A nanobody against a Flavihumibacter LytTR-type domain

An arginine, the only one at this binding site, sits in a loop beside strands bearing valine, cysteine and leucine side chains. It belongs to an HTH LytTR-type domain-containing protein from an unclassified Flavihumibacter, the target of this nanobody design. All structures and outcomes here were computed, not measured, and may not reflect real binding.

Target, possibly a single domain of the protein: MVTEELLIRNGKKWVVVPQTQIKYIVSENKLCKVVTATHEYLLSTPLQVLEADLPGHVFIKVHRSCIVAWSSITAITDSAIFIDKLELPVSRKILMDIKNRYQKKYY

Starting nanobody: QVQLVESGGGLVQAGGSLRLSCTASGRTDGIIQNAWFRQAPGKEREFLATVAVLSGITYYMDSVKGRFTISRDKGKNTVYLQMDSLKPEDTAVYYCTALRMSSSITEYWGQGTQVTVSS

Folding the sequences together gives this model.
């Protein structure tokens, strides 16, 4: 079973997007935008469906409209996370959840 | 809804300077990031610079680093792009953007302002 890729309709063809390439997914105007380093893909799939289908050890929901790959988080502050050059404010609860993932590995 | 209006474009000689302004109106609470892009005729839209609203941290593409400066005036809901040492290849329509986070995350774009750099 291939659970590590998304098959996304893009025009006349289906595109295979490995989960490892995904930086984040945002809900925008009734669509979801899957963002990678090189491309953005629009899906009609609701974010709630993607959240249920995507593995929690690879992705975390950080906002009602945003799912982020753990590997794409480059920095954490007292109030925000960074995904490359994007500073995304997040709740205290989300920061605790993120810090708990790293609790034995941060200095 | 957020509306962005760019201004300050125009004709300038090579080596000159311009300052672009981008004023946000409407539902401006929740803007977390501003950016500038440009598009020259026949080319794809090019990201130039961005600033995070919370921290003020900036990032610049190599093509404009050292010549362009992005900044914000919090009191005026205005983002600036100071462009120095302009070159003819900087000729383009310049767009500002705002990323707003509320119950959704939405990217807004201005209408663009023309910058023309003559030799």
């Amino acid at each position: 079973m291939v659970t590590e890729e998304l098959l996304i309709r893009n025009g006349k063809k289906w595109v295979v997007v490995p989960q490892t390439q995904i930086k984040y997914i945002v809900s925008e105007n009734k669509l979801c935008k899957v963002v990678t380093a090189t491309h953005e893909y629009l899906l009609s799939t609701p974010l709630q469906v993607l959240e249920a289908d995507l593995p929690g050890h690879v992705f975390i929901k950080v906002h009602r409209s945003c799912i982020v790959a753990w590997s794409s988080i480059t920095a954490i502050t007292d109030s925000a996370i960074f995904i490359d050059k994007l500073e995304l404010p997040v709740s205290r609860k989300i920061l605790m959840d993120i810090k708990n993932r790293y609790q034995k590995k941060y200095y | 809804q957020v509306q962005l209006v760019e201004s300050g474009g125009g004709l300038v000689q090579a080596g000159g300077s311009l300052r672009l302004s981008c004023t946000a109106s409407g539902r401006t609470d929740g803007i977390i990031q501003n950016a500038w892009f440009r598009q020259a005729p026949g080319k794809e839209r090019e990201f130039l610079a961005t600033v995070a609203v919370l921290s003020g941290i900036t990032y610049y593409m190599d093509s404009v680093k050292g010549r362009f400066t992005i900044s914000r005036d919090k009191g005026k809901n205005t983002v600036y792009l100071q462009m120095d040492s302009l070159k003819p290849e900087d000729t383009a329509v310049y767009y500002c953007t705002a990323l707003r986070m509320s119950s959704s995350i939405t990217e807004y774009w201005g209408q663009g302002t023309q910058v023309t750099v003559s030799s």

Numbering is sequential along each chain, with no antibody scheme. Each mutant was made from the best design so far, the incumbent, and compared with it.

Mutant 1. With A52→D in CDR2, predicted affinity fell sharply. The alanine had rested against the target's E87, and the mutant had no reliable pose. A carboxylate placed beside that glutamate would probably be repelled.

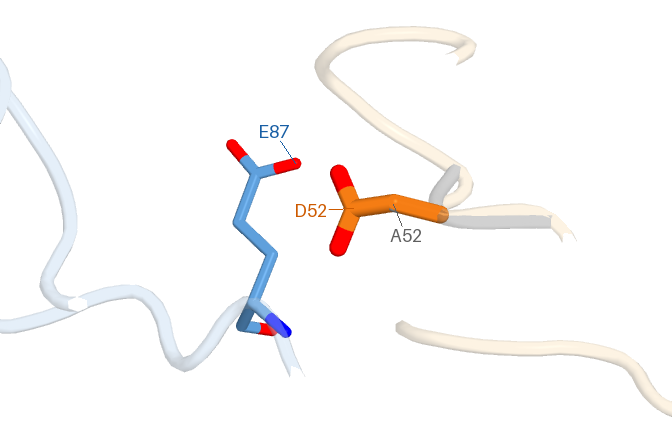
A52→D laid onto the earlier pose near target E87, with the old side chain gray, the new one orange and target residues blue. Each close-up shows one of several predicted models, with close polar atoms joined by dashes; the text goes by what most predictions agree on, which may be fewer bonds.

Mutant 2. Once M101→L and S103→Y were made in CDR3, binding was expected to drop far below the incumbent's. M101 had lain against the target's H63, L88 and P89, while S103 touched R64 and hydrogen-bonded through its backbone to S65. No convincing pose emerged. Either the branched leucine or the bulky tyrosine could have spoiled the fit.

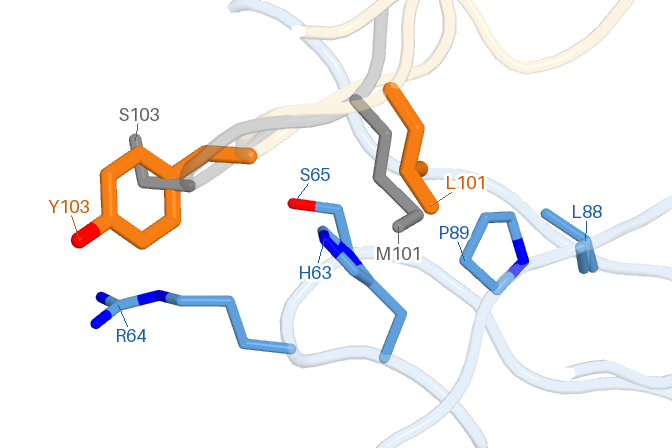
M101→L and S103→Y with target H63, R64, S65, L88 and P89.

Mutant 3. For S104→N in CDR3, the prediction was essentially no departure from the incumbent. Serine had grazed the target's S27 and S65, and asparagine grazed H63 and S65. With so little contact, one small polar residue apparently served as well as another. The serine stayed.

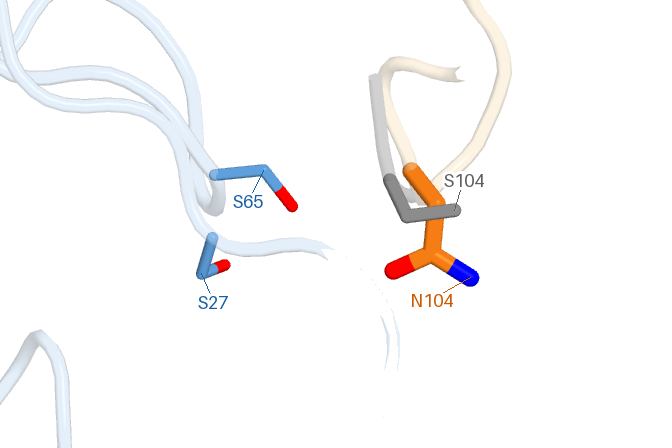
S104→N with target S27 and S65.

Mutant 4. As a result of S102→G and I105→F in CDR3, predicted affinity increased, and this mutant became the incumbent. Phenylalanine kept isoleucine's contacts with the target's V26 and C66, reached L88, and formed a backbone-to-backbone hydrogen bond with S27. Position 102 switched its backbone bond from target H63 to S65, which the binder's S103 let go, and S104 gained a bond to the backbone of target N29. The ring may have filled the hydrophobic patch better while glycine let the loop settle, but their shares could not be separated.

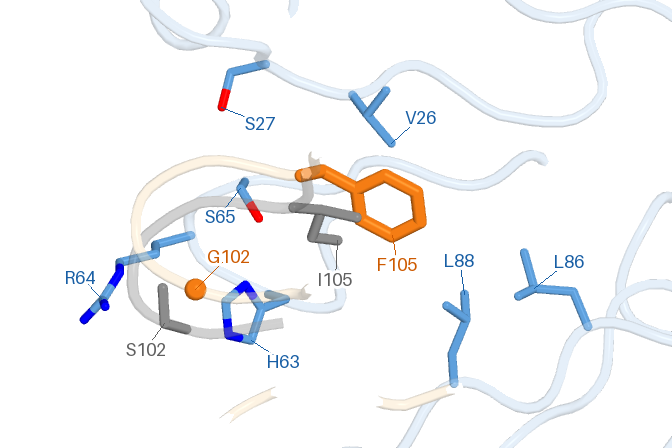
S102→G and I105→F with target V26, S27, H63, R64, S65, L86 and L88.

Mutant 5. Carrying I32→V in CDR1, the binder was predicted to attach less firmly. Both residues sat against the target's P89, and the binder's L99 even gained contact with target L86. The contacts did not explain the decline, though the shorter valine may have covered the proline less fully.

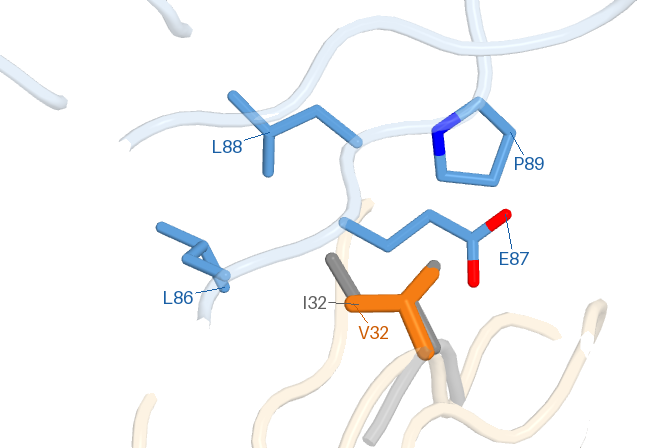
I32→V with target L86, E87, L88 and P89.

Mutant 6. With S55→N in CDR2 and F105→L in CDR3, modelled affinity fell steeply. S55 had hydrogen-bonded to the target's E87, and F105 had covered V26, C66 and L88. The mutant found no dependable pose. The edits disturbed separate parts of the interface, so either could have been responsible.

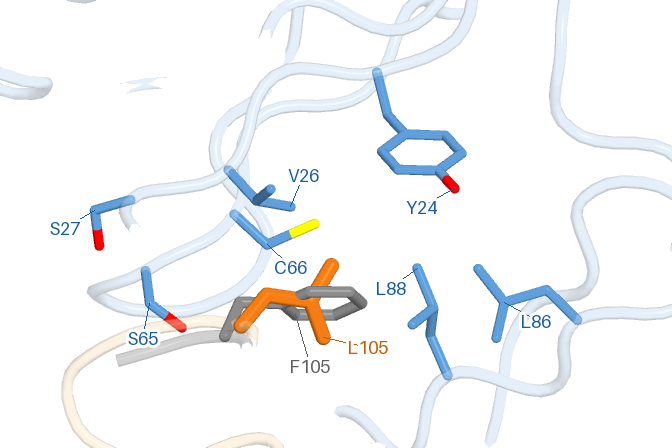
F105→L laid onto the earlier pose among target Y24, V26, S27, S65, C66, L86 and L88.

Mutant 7. Once S103→D was introduced in CDR3, binding was expected to increase, and the edit was carried forward. Serine had by now only brushed the target's S27, R64 and S65. Aspartate formed a salt bridge with R64, the site's loop arginine. Giving that positive charge a partner was the likely source of the gain.

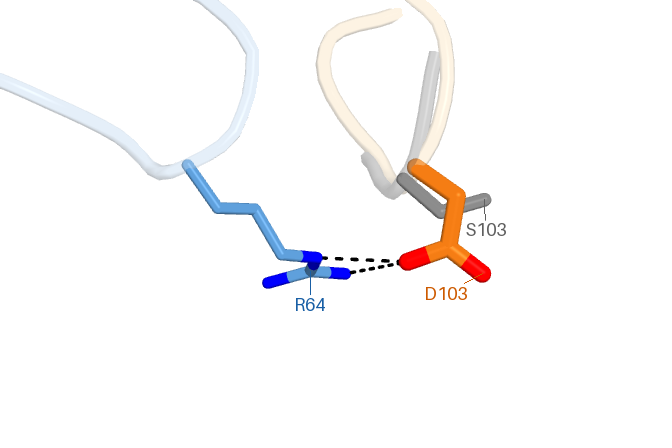
S103→D with target R64.

Mutant 8. The forecast for Y59→F in CDR2 was about level with the incumbent. Either ring lay against the target's K85, whose long hydrocarbon stem can suit an aromatic face. The tyrosine hydroxyl therefore seemed dispensable, but removing it brought no advantage and Y59 remained.

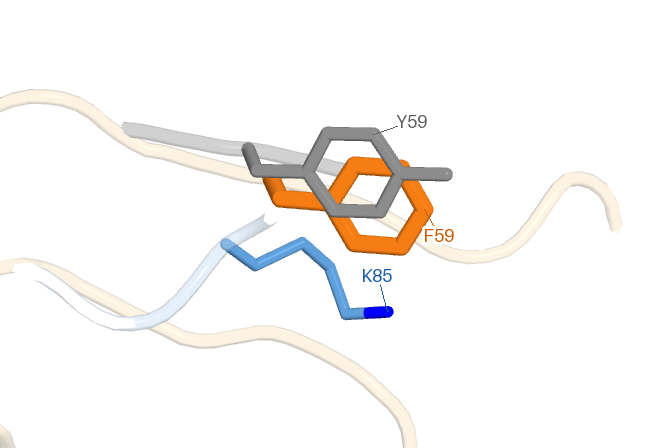
Y59→F with target K85.

Mutant 9. After E107→Q in CDR3, predicted affinity held. Glutamate had only skimmed the target's E28, and glutamine made no lasting contact. Elsewhere, the binder's Q33 lost its bond to the K85 backbone and F105 slipped off C66, without evident net cost. The charge at 107 seemed to matter little, and the incumbent stood.

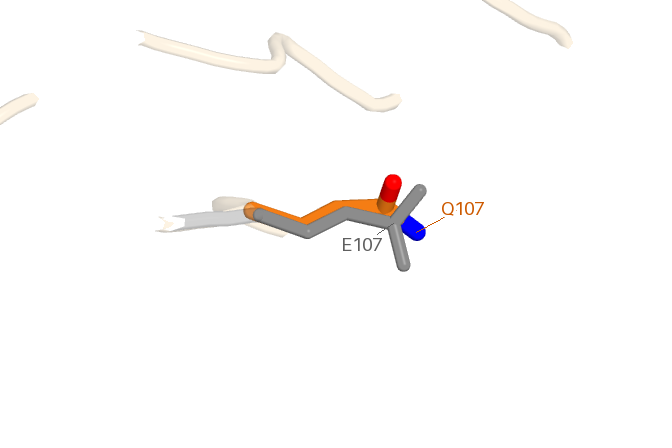
E107→Q, with no target residue close enough to be drawn.

Mutant 10. Carrying F105→R in CDR3, the binder was expected to attach far less firmly. Phenylalanine had nestled against the target's V26, C66 and L88, whereas the arginine mutant had no trustworthy pose. This lone edit suggested that the patch needs a nonpolar partner, since it offers little to pay for burying a charge.

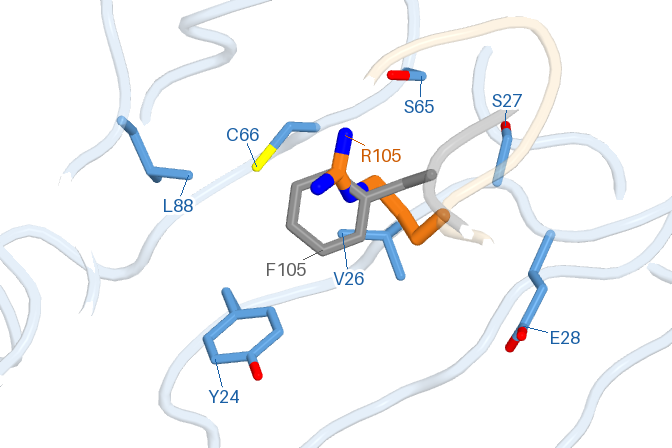
F105→R laid onto the earlier pose among target Y24, V26, S27, E28, S65, C66 and L88.

Mutant 11. With I32→Y in CDR1 and F105→L in CDR3, computed affinity dropped heavily. Tyrosine spread from the target's P89 across L86, E87 and L88. Leucine kept V26 and C66 but lost L88 and the backbone bond with S27. The rest of CDR3 shifted too: M101 gained target L88, D103 took over G102's bond to S65, and S104 released N29. Both mutants containing F105→L fared badly, which cast suspicion on it, but it was never tested alone.

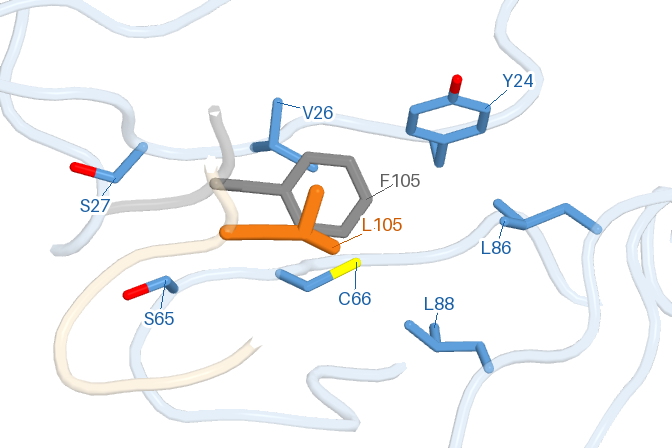
F105→L with target Y24, V26, S27, S65, C66, L86 and L88.

Mutant 12. Once A52→P was made in CDR2, binding was expected to rise, and this became the new incumbent. Proline sat against the target's E87 as alanine had, and the binder's Q33 gained contact with target L86. Compact and uncharged, proline may have fitted the space more snugly or steadied the loop.

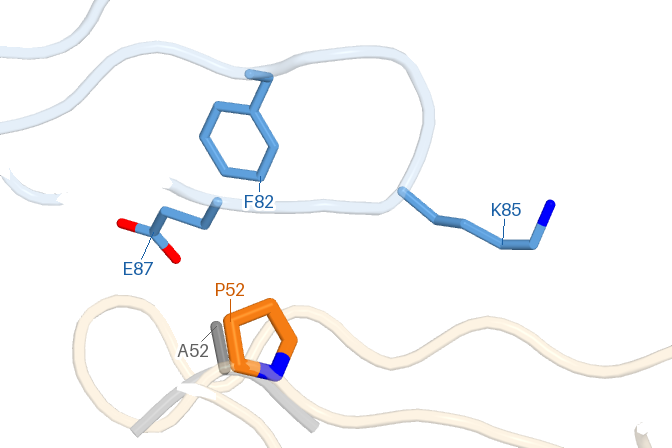
A52→P with target F82, K85 and E87.

Mutant 13. For P52→Y in CDR2, the prediction was a steep decline. Tyrosine still touched the target's E87, and it also lay against K85 and hydrogen-bonded to its backbone. However, the binder's Q33 lost both L86 and its bond to the E87 backbone, and framework F47 came off K85. The large ring seemed to make its own contacts by displacing those of its neighbors.

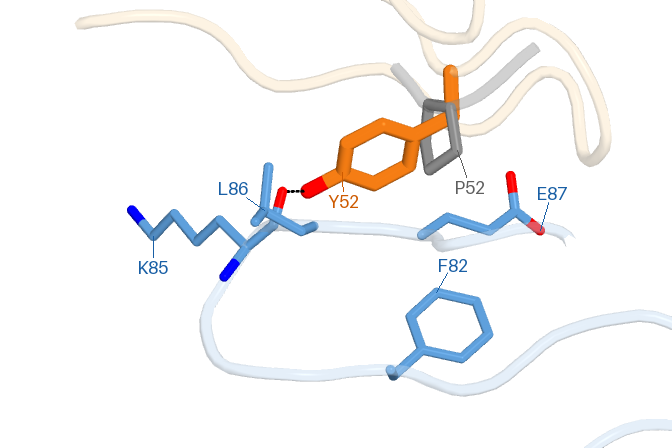
P52→Y with target F82, K85, L86 and E87.

Mutant 14. As a result of Y59→R in CDR2 and S104→D in CDR3, predicted affinity decreased. Arginine still touched the target's K85 but put like charges close together. Aspartate gave up serine's bond to the N29 backbone and lay against the acidic E28. The binder's L54 picked up target S79, while Q33 lost its hold on K85, L86 and E87. Either charge could have contributed.

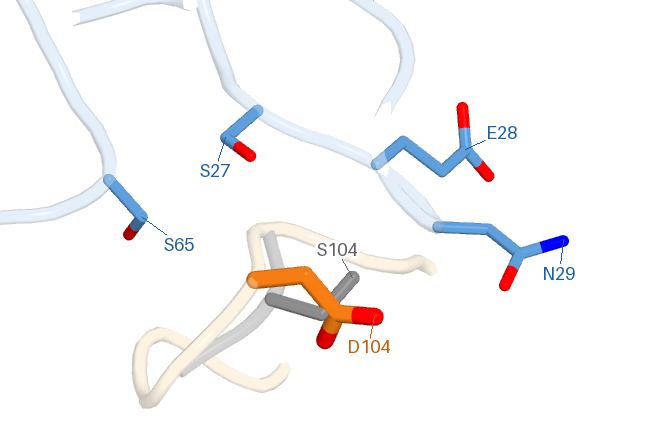
S104→D with target S27, E28, N29 and S65.

Mutant 15. Carrying Y59→Q in CDR2, the binder was predicted to hold the target less firmly. Glutamine stayed against the target's K85, yet the binder's Q33 shed the same contacts as in the previous mutant, and L54 again met S79. Here that happened without any added charge. Since phenylalanine had been tolerated, a ring at 59 probably helped keep this side of the interface seated.

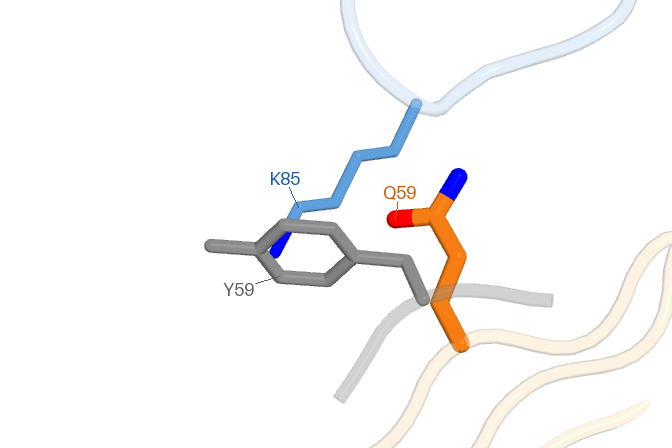
Y59→Q with target K85.

Mutant 16. With D103→E in CDR3, modelled affinity held steady. The salt bridge with the target's R64 survived, and the binder's S104 gained a hydrogen bond to the backbone of target S27. The negative charge appeared to matter more than side-chain length. The incumbent kept its aspartate.

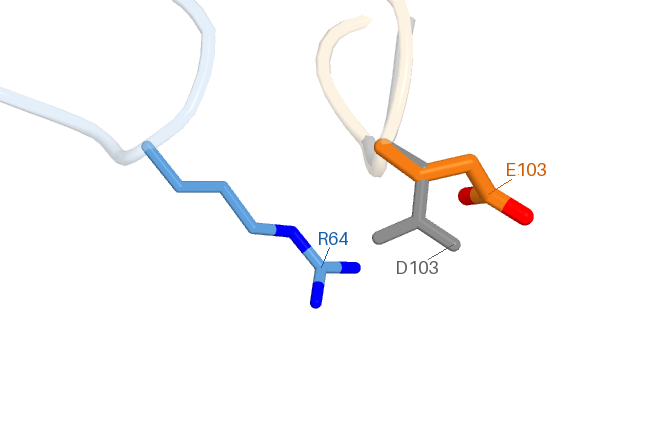
D103→E with target R64.

Mutant 17. Once I57→L was made in CDR2, binding was expected to stay roughly level. Isoleucine no longer had a stable target contact, leucine only brushed the target's F82, and the binder's L54 gained contact with S79. The position seemed too peripheral for the swap to matter, and the edit was not kept.

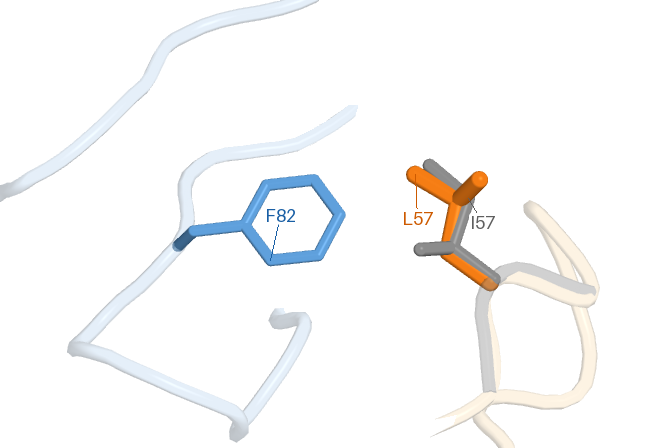
I57→L with target F82.

The best design overall was mutant 12, which combined A52→P, S102→G, S103→D and I105→F. Its interface was modelled with confidence, and its predicted binding was far better than the starting nanobody's.

Final nanobody: QVQLVESGGGLVQAGGSLRLSCTASGRTDGIIQNAWFRQAPGKEREFLATVPVLSGITYYMDSVKGRFTISRDKGKNTVYLQMDSLKPEDTAVYYCTALRMGDSFTEYWGQGTQVTVSS

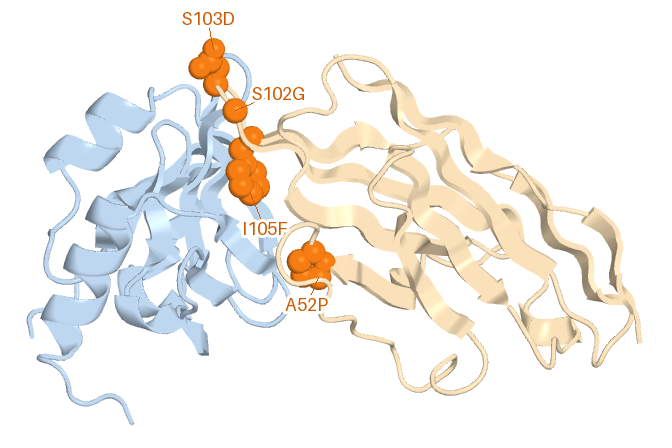
The final complex, with the target pale blue, the binder pale orange and side chains that differ from the start as orange spheres.

On the CDR3 side, the predictions favored phenylalanine at binder position 105, covering the target's V26, C66 and L88 and pairing its backbone with S27, and an acid of either length at 103 for R64. Around them, M101 lay against target H63 and P89, G102 bonded to S65, and S104 bonded to N29. The glycine was only ever introduced together with the phenylalanine.

Along the target's stretch from K85 to P89, the predictions favored a compact, uncharged residue at binder position 52, ideally proline, an aromatic ring at 59, and isoleucine over valine at 32. F47 and T50 also flanked K85, L54 touched E87 and P89, and S55 hydrogen-bonded to E87. The binder's Q33 bonded to the target backbone here, and its bond to E87 vanished in several mutants predicted to bind more weakly.

The predictions argued against an acid or a bulky ring at 52, arginine at 105, and trading the ring at 59 for a flexible polar chain, with leucine at 105 also suspect. Conservative swaps at 57, 104 and 107 made little predicted difference.